Tuning a minibinder against ArsR

The starting design is a helical minibinder of 74 residues that lays its second and third helices against a mostly helical surface of ArsR, a bacterial regulatory protein.

Target sequence: MRQTVRSLNANIQRHMKASNPIELSLFKAEFFKALAHPMRIRIVDELRAGEIGVNDLSSRLEVEQSTLSQQLAILRARHIVNARKEGLSVLYSIRDPEIFRLLDVAKKIFNKHLVGVQDMLANL

Starting binder sequence: SEELRAELERQADELWERVEEYEEEVAEAGGNLELEALINFAEDFINIAKEAPLEDKEDYVELAEVFLDMVKNN

Predicted complex (target, then binder):
């Protein structure tokens, strides 16, 4: 019974409801551009353990707080991290922890390609 | 293995059903470019998974699920 209505309309709804393909491509590109920076990847990795303040992040990453704050602002503007005030400190956390699964799968794919290249070189 | 292939294909079918459900929900809510792009990522990875060798199929199924879970979390 459930399948009757949704299945019959799937193709029509997809054609009628999809955004402009150019707009979707641009948004998909902007999504990955938010992560396309070495410092921002390192920040995201440090936030796996939970909320961290700027002083602790600066110490762990060995980066000046002003530089760190600039990268955090980019991540916040792209809705990857949240910031909340606690007294005189600002604590940062990941907005959606699914970002960690994304990075973990990307790492698995990368490692498969790296192993494949090493195997090819070993057979020369 | 045959058990792994069958399970991954079942997961892909379930993820496709979520794609259709989420597309309808987003359209009924008046559209949302961010959510539509996340759903579109999931569609792409389901299609890639269908054609992928078994050894890679699991990763592409997982990527599709990640993007659908991002839709759900929003």
């Amino acid at each position: 019974m459930r399948q009757t209505v949704r299945s019959l309309n799937a193709n029509i709804q997809r054609h009628m409801k999809a955004s402009n393909p150019i707009e979707l491509s641009l948004f998909k590109a902007e999504f990955f551009k938010a992560l396309a920076h070495p410092m921002r990847i390192r920040i995201v990795d440090e936030l796996r353990a939970g909320e961290i303040g700027v002083n602790d992040l600066s110490s762990r990453l060995e980066v000046e707080q002003s530089t760190l704050s600039q990268q955090l602002a980019i991540l916040r503007a792209r809705h990857i991290v949240n910031a909340r005030k606690e007294g005189l400190s600002v604590l940062y956390s990941i907005r959606d922890p699914e970002i960690f699964r994304l990075l973990d799968v990307a790492k698995k794919i990368f490692n498969k390609h790296l192993v494949g290249v090493q195997d090819m070189l070993a057979n020369l | 293995s045959e058990e792994l292939r069958a399970e991954l294909e079942r997961q892909a079918d379930e993820l496709w059903e979520r794609v259709e459900e989420y597309e309808e929900e987003v359209a009924e809510a008046g559209g949302n470019l961010e959510l539509e792009a996340l759903i579109n990522f999931a569609e792409d990875f389901i299609n890639i998974a269908k054609e992928a060798p078994l050894e890679d199929k699991e990763d592409y199924v997982e990527l599709a699920e990640v993007f659908l879970d991002m839709v759900k979390n929003n």

The binder's second helix meets the target around Phe27, Lys28 and Phe31. Its third helix covers the target's Leu102, Val105 and Ile109, with acidic side chains reaching toward Arg101, Lys108 and Lys112 alongside. All structures and binding effects here are predicted by computation, with none measured experimentally. Each mutant is made from, and compared with, the best binder so far, called the incumbent.

1. What happens when we change Glu21 to Phe in the first helix? Predicted affinity is about the same, and the starting design stays. Glu21 has no lasting contact with ArsR, and the mutant cannot be placed reliably, so the structure tells us little.

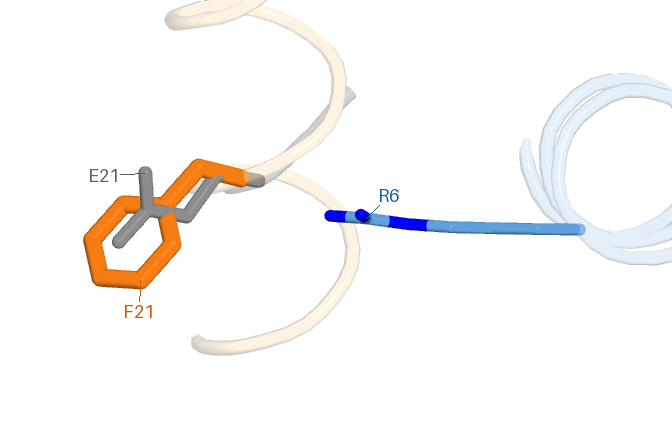
Glu21 to Phe with target Arg6, showing the old side chain in gray, the new in orange and target residues in blue. Each close-up shows one of several predicted models, with close polar atoms joined by dashes; some don't hold up in repeat predictions, and the text doesn't count them.

2. What about Leu63 to Ala in the third helix? Computed binding goes down. Leucine rests against the target's Val105, and alanine may be too small to fill that space, though the mutant's placement is uncertain.

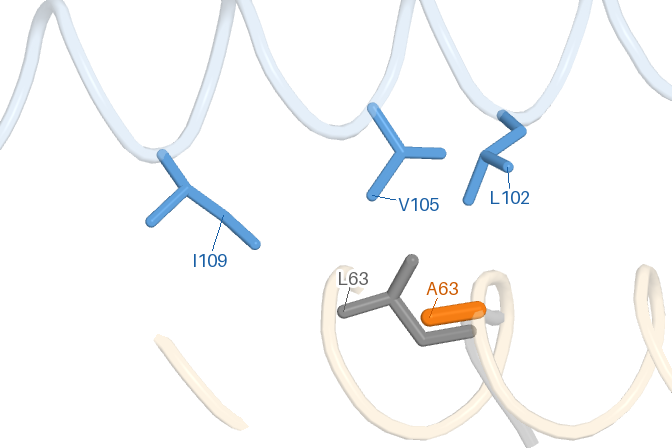
Leu63 to Ala with target Leu102, Val105 and Ile109.

3. How does Leu38 to Tyr fare in the second helix? Predicted affinity is far higher, and this mutant becomes the incumbent. Leucine makes no consistent contact, whereas tyrosine reaches the target's Phe31, suggesting that the larger aromatic side chain fills a gap. Elsewhere, binder Glu34 gains a salt bridge to target Arg95 and binder Phe67 meets target Phe32, while binder Met70 leaves Phe31.

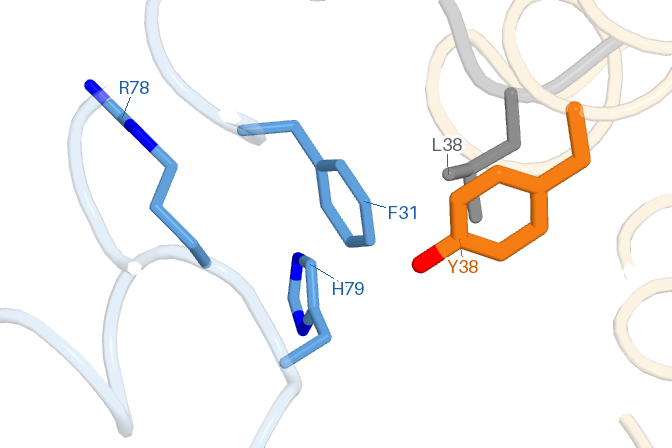
Leu38 to Tyr with target Phe31, Arg78 and His79.

4. With Tyr38 in place, what does Leu63 to Ala do? Again, computed binding goes down. Alanine only grazes the target's Val105, which supports the idea that this hydrophobic patch needs leucine's bulk.

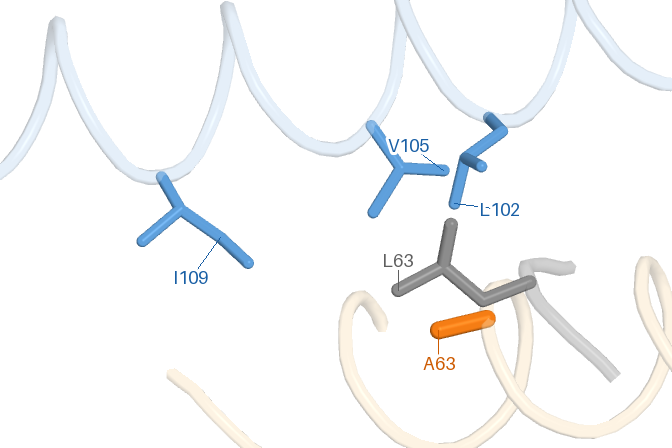
Leu63 to Ala beside target Leu102, Val105 and Ile109.

5. What if the third helix takes both Tyr60 to Glu and Glu62 to Arg? Predicted affinity is much lower. In the incumbent, Tyr60 brushes target Ile109, while Glu62 forms salt bridges with target Arg101 and Lys108 and lies against Val105. Arginine would plausibly repel those basic partners, but the mutant has no dependable pose and the mutations' effects cannot be separated.

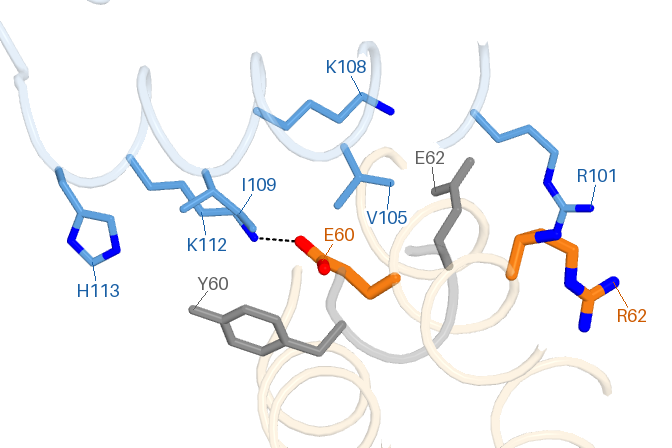
Tyr60 to Glu and Glu62 to Arg with target Arg101, Val105, Lys108 and Ile109.

6. What comes of Glu34 to Gly in the second helix? Computed binding goes down. Glutamate leans on the target's Phe27 and pairs with its Arg95; glycine loses the salt bridge and scarcely reaches the ring. Its flexibility may also loosen the helix.

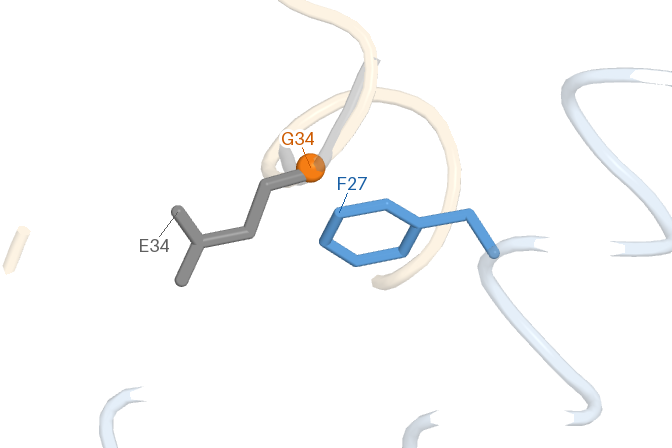
Glu34 to Gly with target Phe27, the old binder overlaid on the new pose.

7. And Glu36 to Arg, in the same helix? Predicted affinity is essentially unchanged, so the incumbent stays. Glutamate only skims the target's Lys17 and Leu24, and arginine adds equally faint contacts with its Asn20 and Glu23. Charge seems to matter little at this edge.

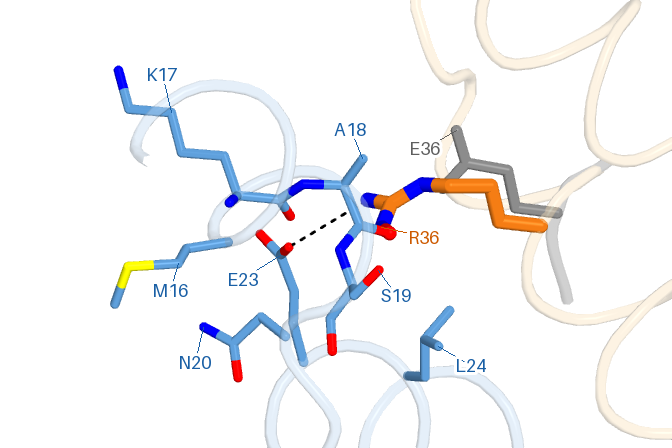
Glu36 to Arg with target Lys17, Asn20, Glu23 and Leu24.

8. What does Glu62 to Asp do? Computed binding goes down sharply. Aspartate keeps the salt bridge to target Arg101 but loses the one to Lys108, along with the contact with Val105. Since the charge is the same and the side chain is one carbon shorter, reach appears to matter here.

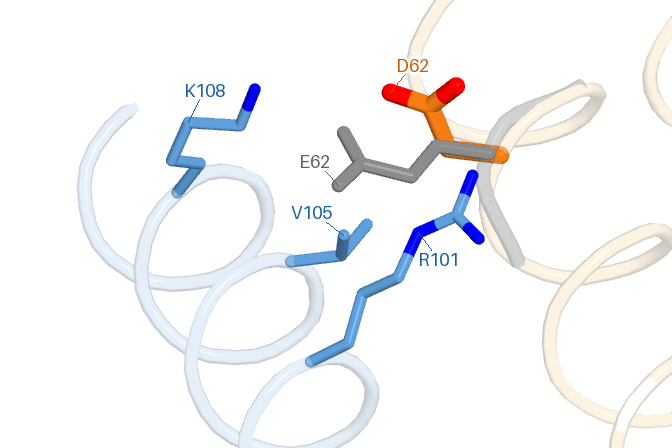
Glu62 to Asp with target Arg101, Val105 and Lys108.

9. How about Leu33 to Tyr together with Glu62 to Val? The pair gives far lower predicted affinity. Leu33, in the second helix, sits against target Glu23 and Phe27, where tyrosine might crowd, and valine cannot make Glu62's salt bridges. With no trustworthy placement of the mutant, either or both could be responsible.

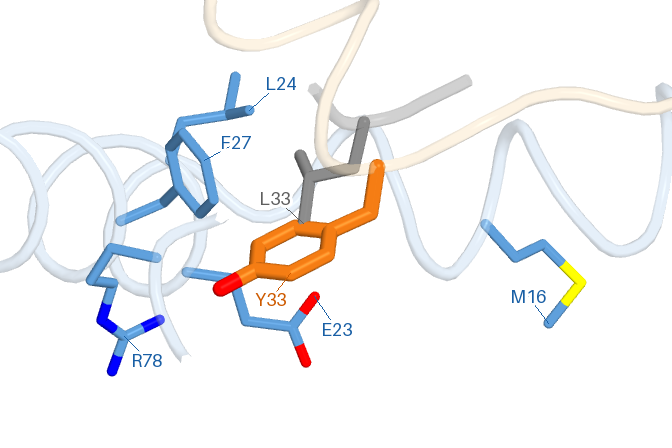
Leu33 to Tyr with target Glu23, Leu24 and Phe27.

10. What follows from Asp59 to Ile in the third helix? Computed binding goes down a long way. Both side chains contact target Ile109, but only aspartate pairs with Lys108 and Lys112 beside it. Hydrophobic contact apparently cannot replace those salt bridges.

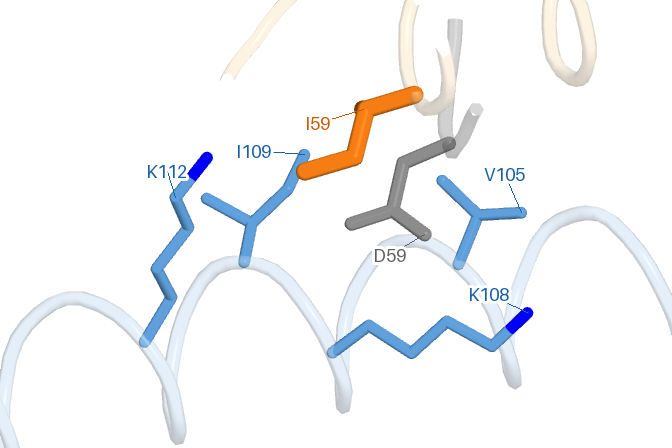
Asp59 to Ile with target Val105, Lys108, Ile109 and Lys112.

11. What of Asp44 to Lys in the second helix? Predicted affinity hardly moves, and Asp44 is kept. The salt bridge to target Lys28 disappears, as does binder Asn40's hydrogen bond to it, while the new lysine just brushes target Leu124. The contacts do not explain why this costs so little.

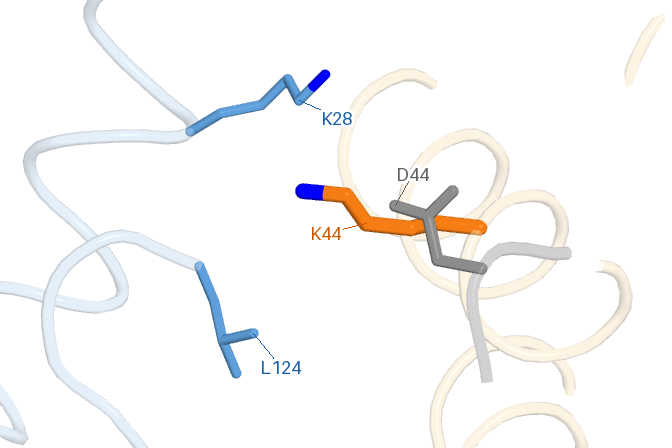
Asp44 to Lys with target Lys28 and Leu124.

12. Where does Asp69 to Asn, in the third helix, take us? Computed binding goes up, giving a new incumbent. Aspartate pairs with the target's Arg101 but also sits close to its negatively charged Glu98. Neutral asparagine gives up the salt bridge and stays against Glu98, so relief from repulsion probably outweighs the lost attraction.

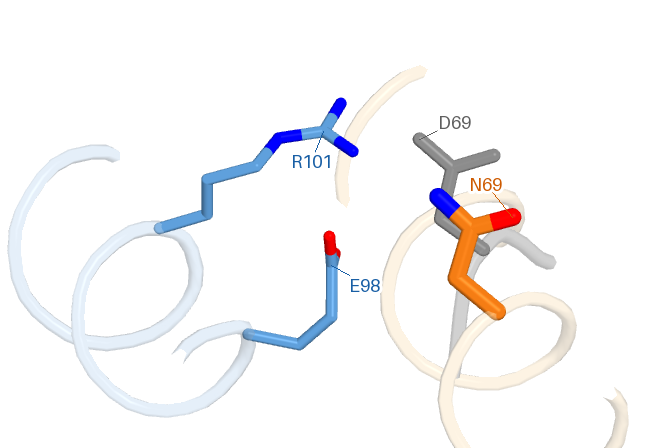
Asp69 to Asn with target Glu98 and Arg101.

13. What happens with Phe41 to Val plus Glu62 to Ala? Predicted affinity is lower. In the second helix, valine retains phenylalanine's contacts with target Lys28 and Phe32. Alanine loses Glu62's salt bridges and hardly reaches target Arg101 and Val105. Binder Asp59 also settles against target Lys108, and binder Asn40 leaves target Leu24. Position 62 is a likely contributor, though it is not isolated, and the contacts leave unclear why this loss is milder than with aspartate.

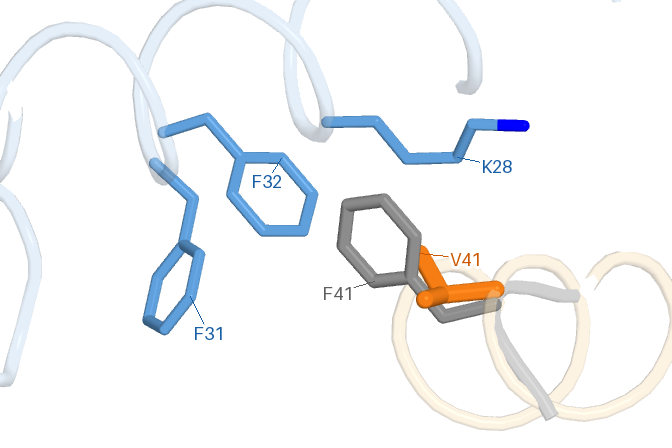
Phe41 to Val with target Lys28, Phe31 and Phe32.

14. How does Asn73 to Ala fare at the end of the third helix? Computed binding goes down. Asparagine lies against Asp96 in a target loop and hydrogen-bonds to it, which alanine's methyl group cannot do. That probably explains the loss, although binder Asn40 also loses some contact with target Lys28.

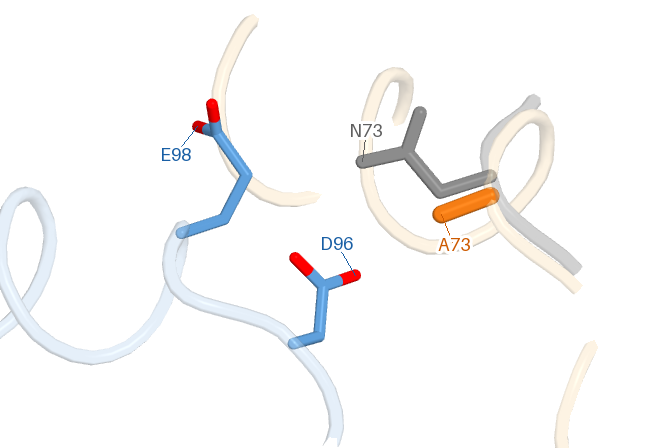
Asn73 to Ala with target Asp96 and Glu98.

15. What if we combine Glu36 to Arg with Asp59 to Gln? Predicted affinity comes out lower. Position 36 trades a hydrogen bond to target Ser19 for contact with target Leu24, which binder Asn40 leaves. Glutamine stays against target Ile109 but lacks the salt bridges to Lys108 and Lys112. Because Arg36 alone makes little difference in an earlier incumbent, the lost charge at 59 is the likelier cause.

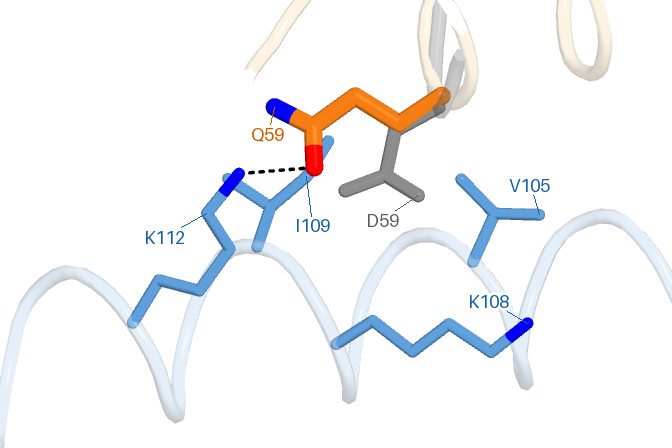
Asp59 to Gln with target Val105, Lys108, Ile109 and Lys112.

16. What about Asn40 to Ser together with Asn74 to Arg? Computed binding goes up, and both mutations enter the incumbent. In the second helix, serine keeps the contact and hydrogen bond with target Lys28 but lets go of Leu24. At the binder's tail, arginine replaces a hydrogen bond to target Arg95 with close contact, despite their like charges. These contacts do not readily explain the gain, and neither mutation can be credited alone.

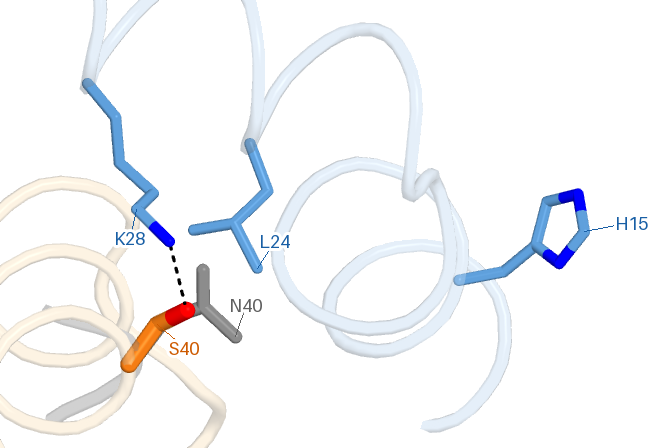
Asn40 to Ser with target His15, Leu24 and Lys28.

17. What does Glu62 to Phe bring? Predicted affinity is far lower. The mutant's pose is unreliable, but an uncharged ring cannot reproduce glutamate's salt bridges to target Arg101 and Lys108, and it may fit poorly between them.

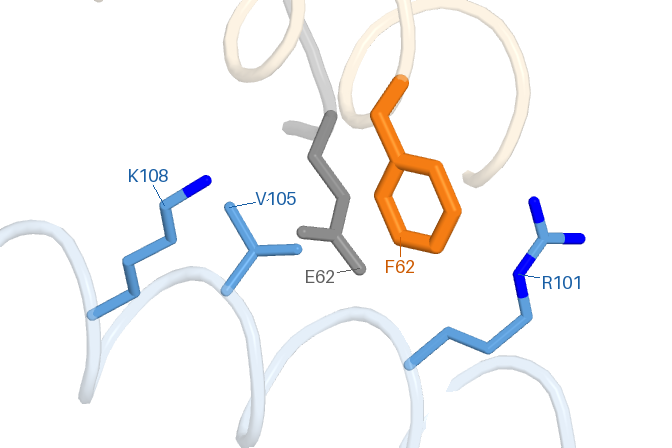
Glu62 to Phe with target Arg101, Val105 and Lys108.

18. And Gly30 to Ser, in the loop before the second helix? Computed binding goes down. Glycine lightly touches target Gln13, and serine holds no steady contact. So small a difference explains little; perhaps the loop needs a backbone shape that glycine adopts more easily.

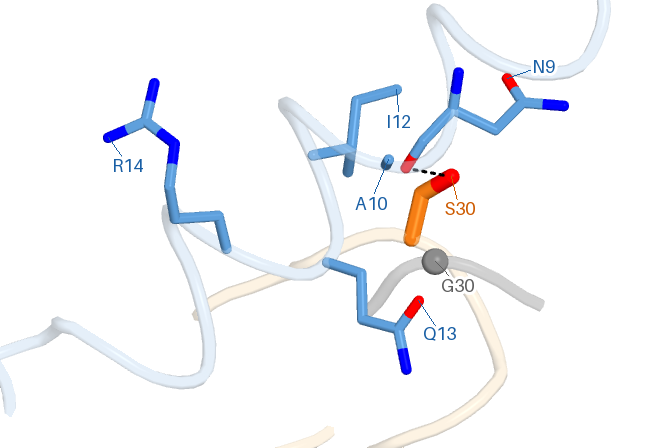
Gly30 to Ser with target Asn9, Ala10, Ile12, Gln13 and Arg14.

19. What is the effect of Glu34 to Pro? Predicted affinity is much lower. Glutamate contacts the target's Phe27 and His79 and pairs with its Arg95, whereas proline meets target His15 in a different binding pose. Beyond removing the salt bridge, as glycine does, proline may distort the second helix.

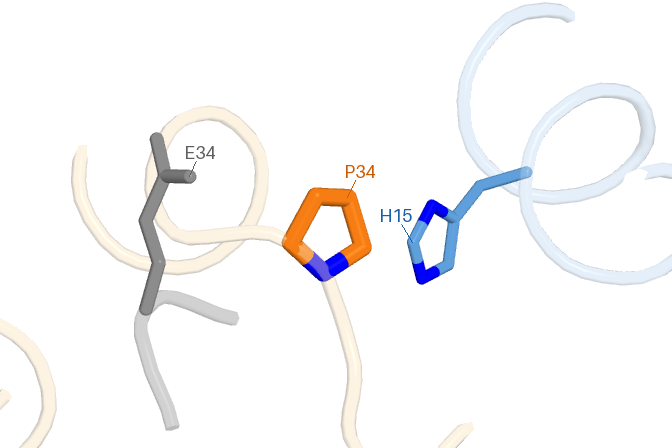
Glu34 to Pro with target His15, the old binder overlaid on the new pose.

The best design overall is mutant 16, which carries Leu38 to Tyr, Asn40 to Ser, Asp69 to Asn and Asn74 to Arg. Its predicted affinity is far higher than the starting design's, and its interface is modelled with confidence.

Final binder sequence: SEELRAELERQADELWERVEEYEEEVAEAGGNLELEAYISFAEDFINIAKEAPLEDKEDYVELAEVFLNMVKNR

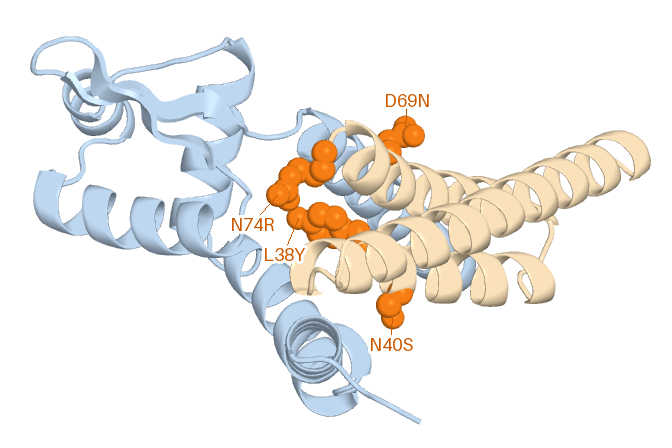
The whole final complex, with ArsR in pale blue, the binder in pale orange and side chains that differ from the start as orange spheres.

So what does ArsR want from a binder? The predictions favor a well-filled hydrophobic center, with an aromatic Tyr38 against target Phe31 and a bulky Leu63 against target Leu102 and Val105. The binder's Leu33, Phe41, Val66, Phe67 and Met70 complete that surface in the model, though none is tested alone.

Around this center, they favor acidic side chains that reach basic partners: Glu62 for target Arg101 and Lys108, Asp59 for target Lys108 and Lys112, and Glu34 for target Arg95. Facing the target's acidic Glu98 and Asp96, they favor the neutral, hydrogen-bonding Asn69 and Asn73. Binder Ser40 and Arg74 are supported only as a pair, while positions 36 and 44 tolerate charge reversal. The predictions argue against shortening or replacing Glu62, neutralizing Asp59, trimming Leu63 or Asn73 to alanine, putting glycine or proline at 34, and swapping the loop's Gly30 for serine.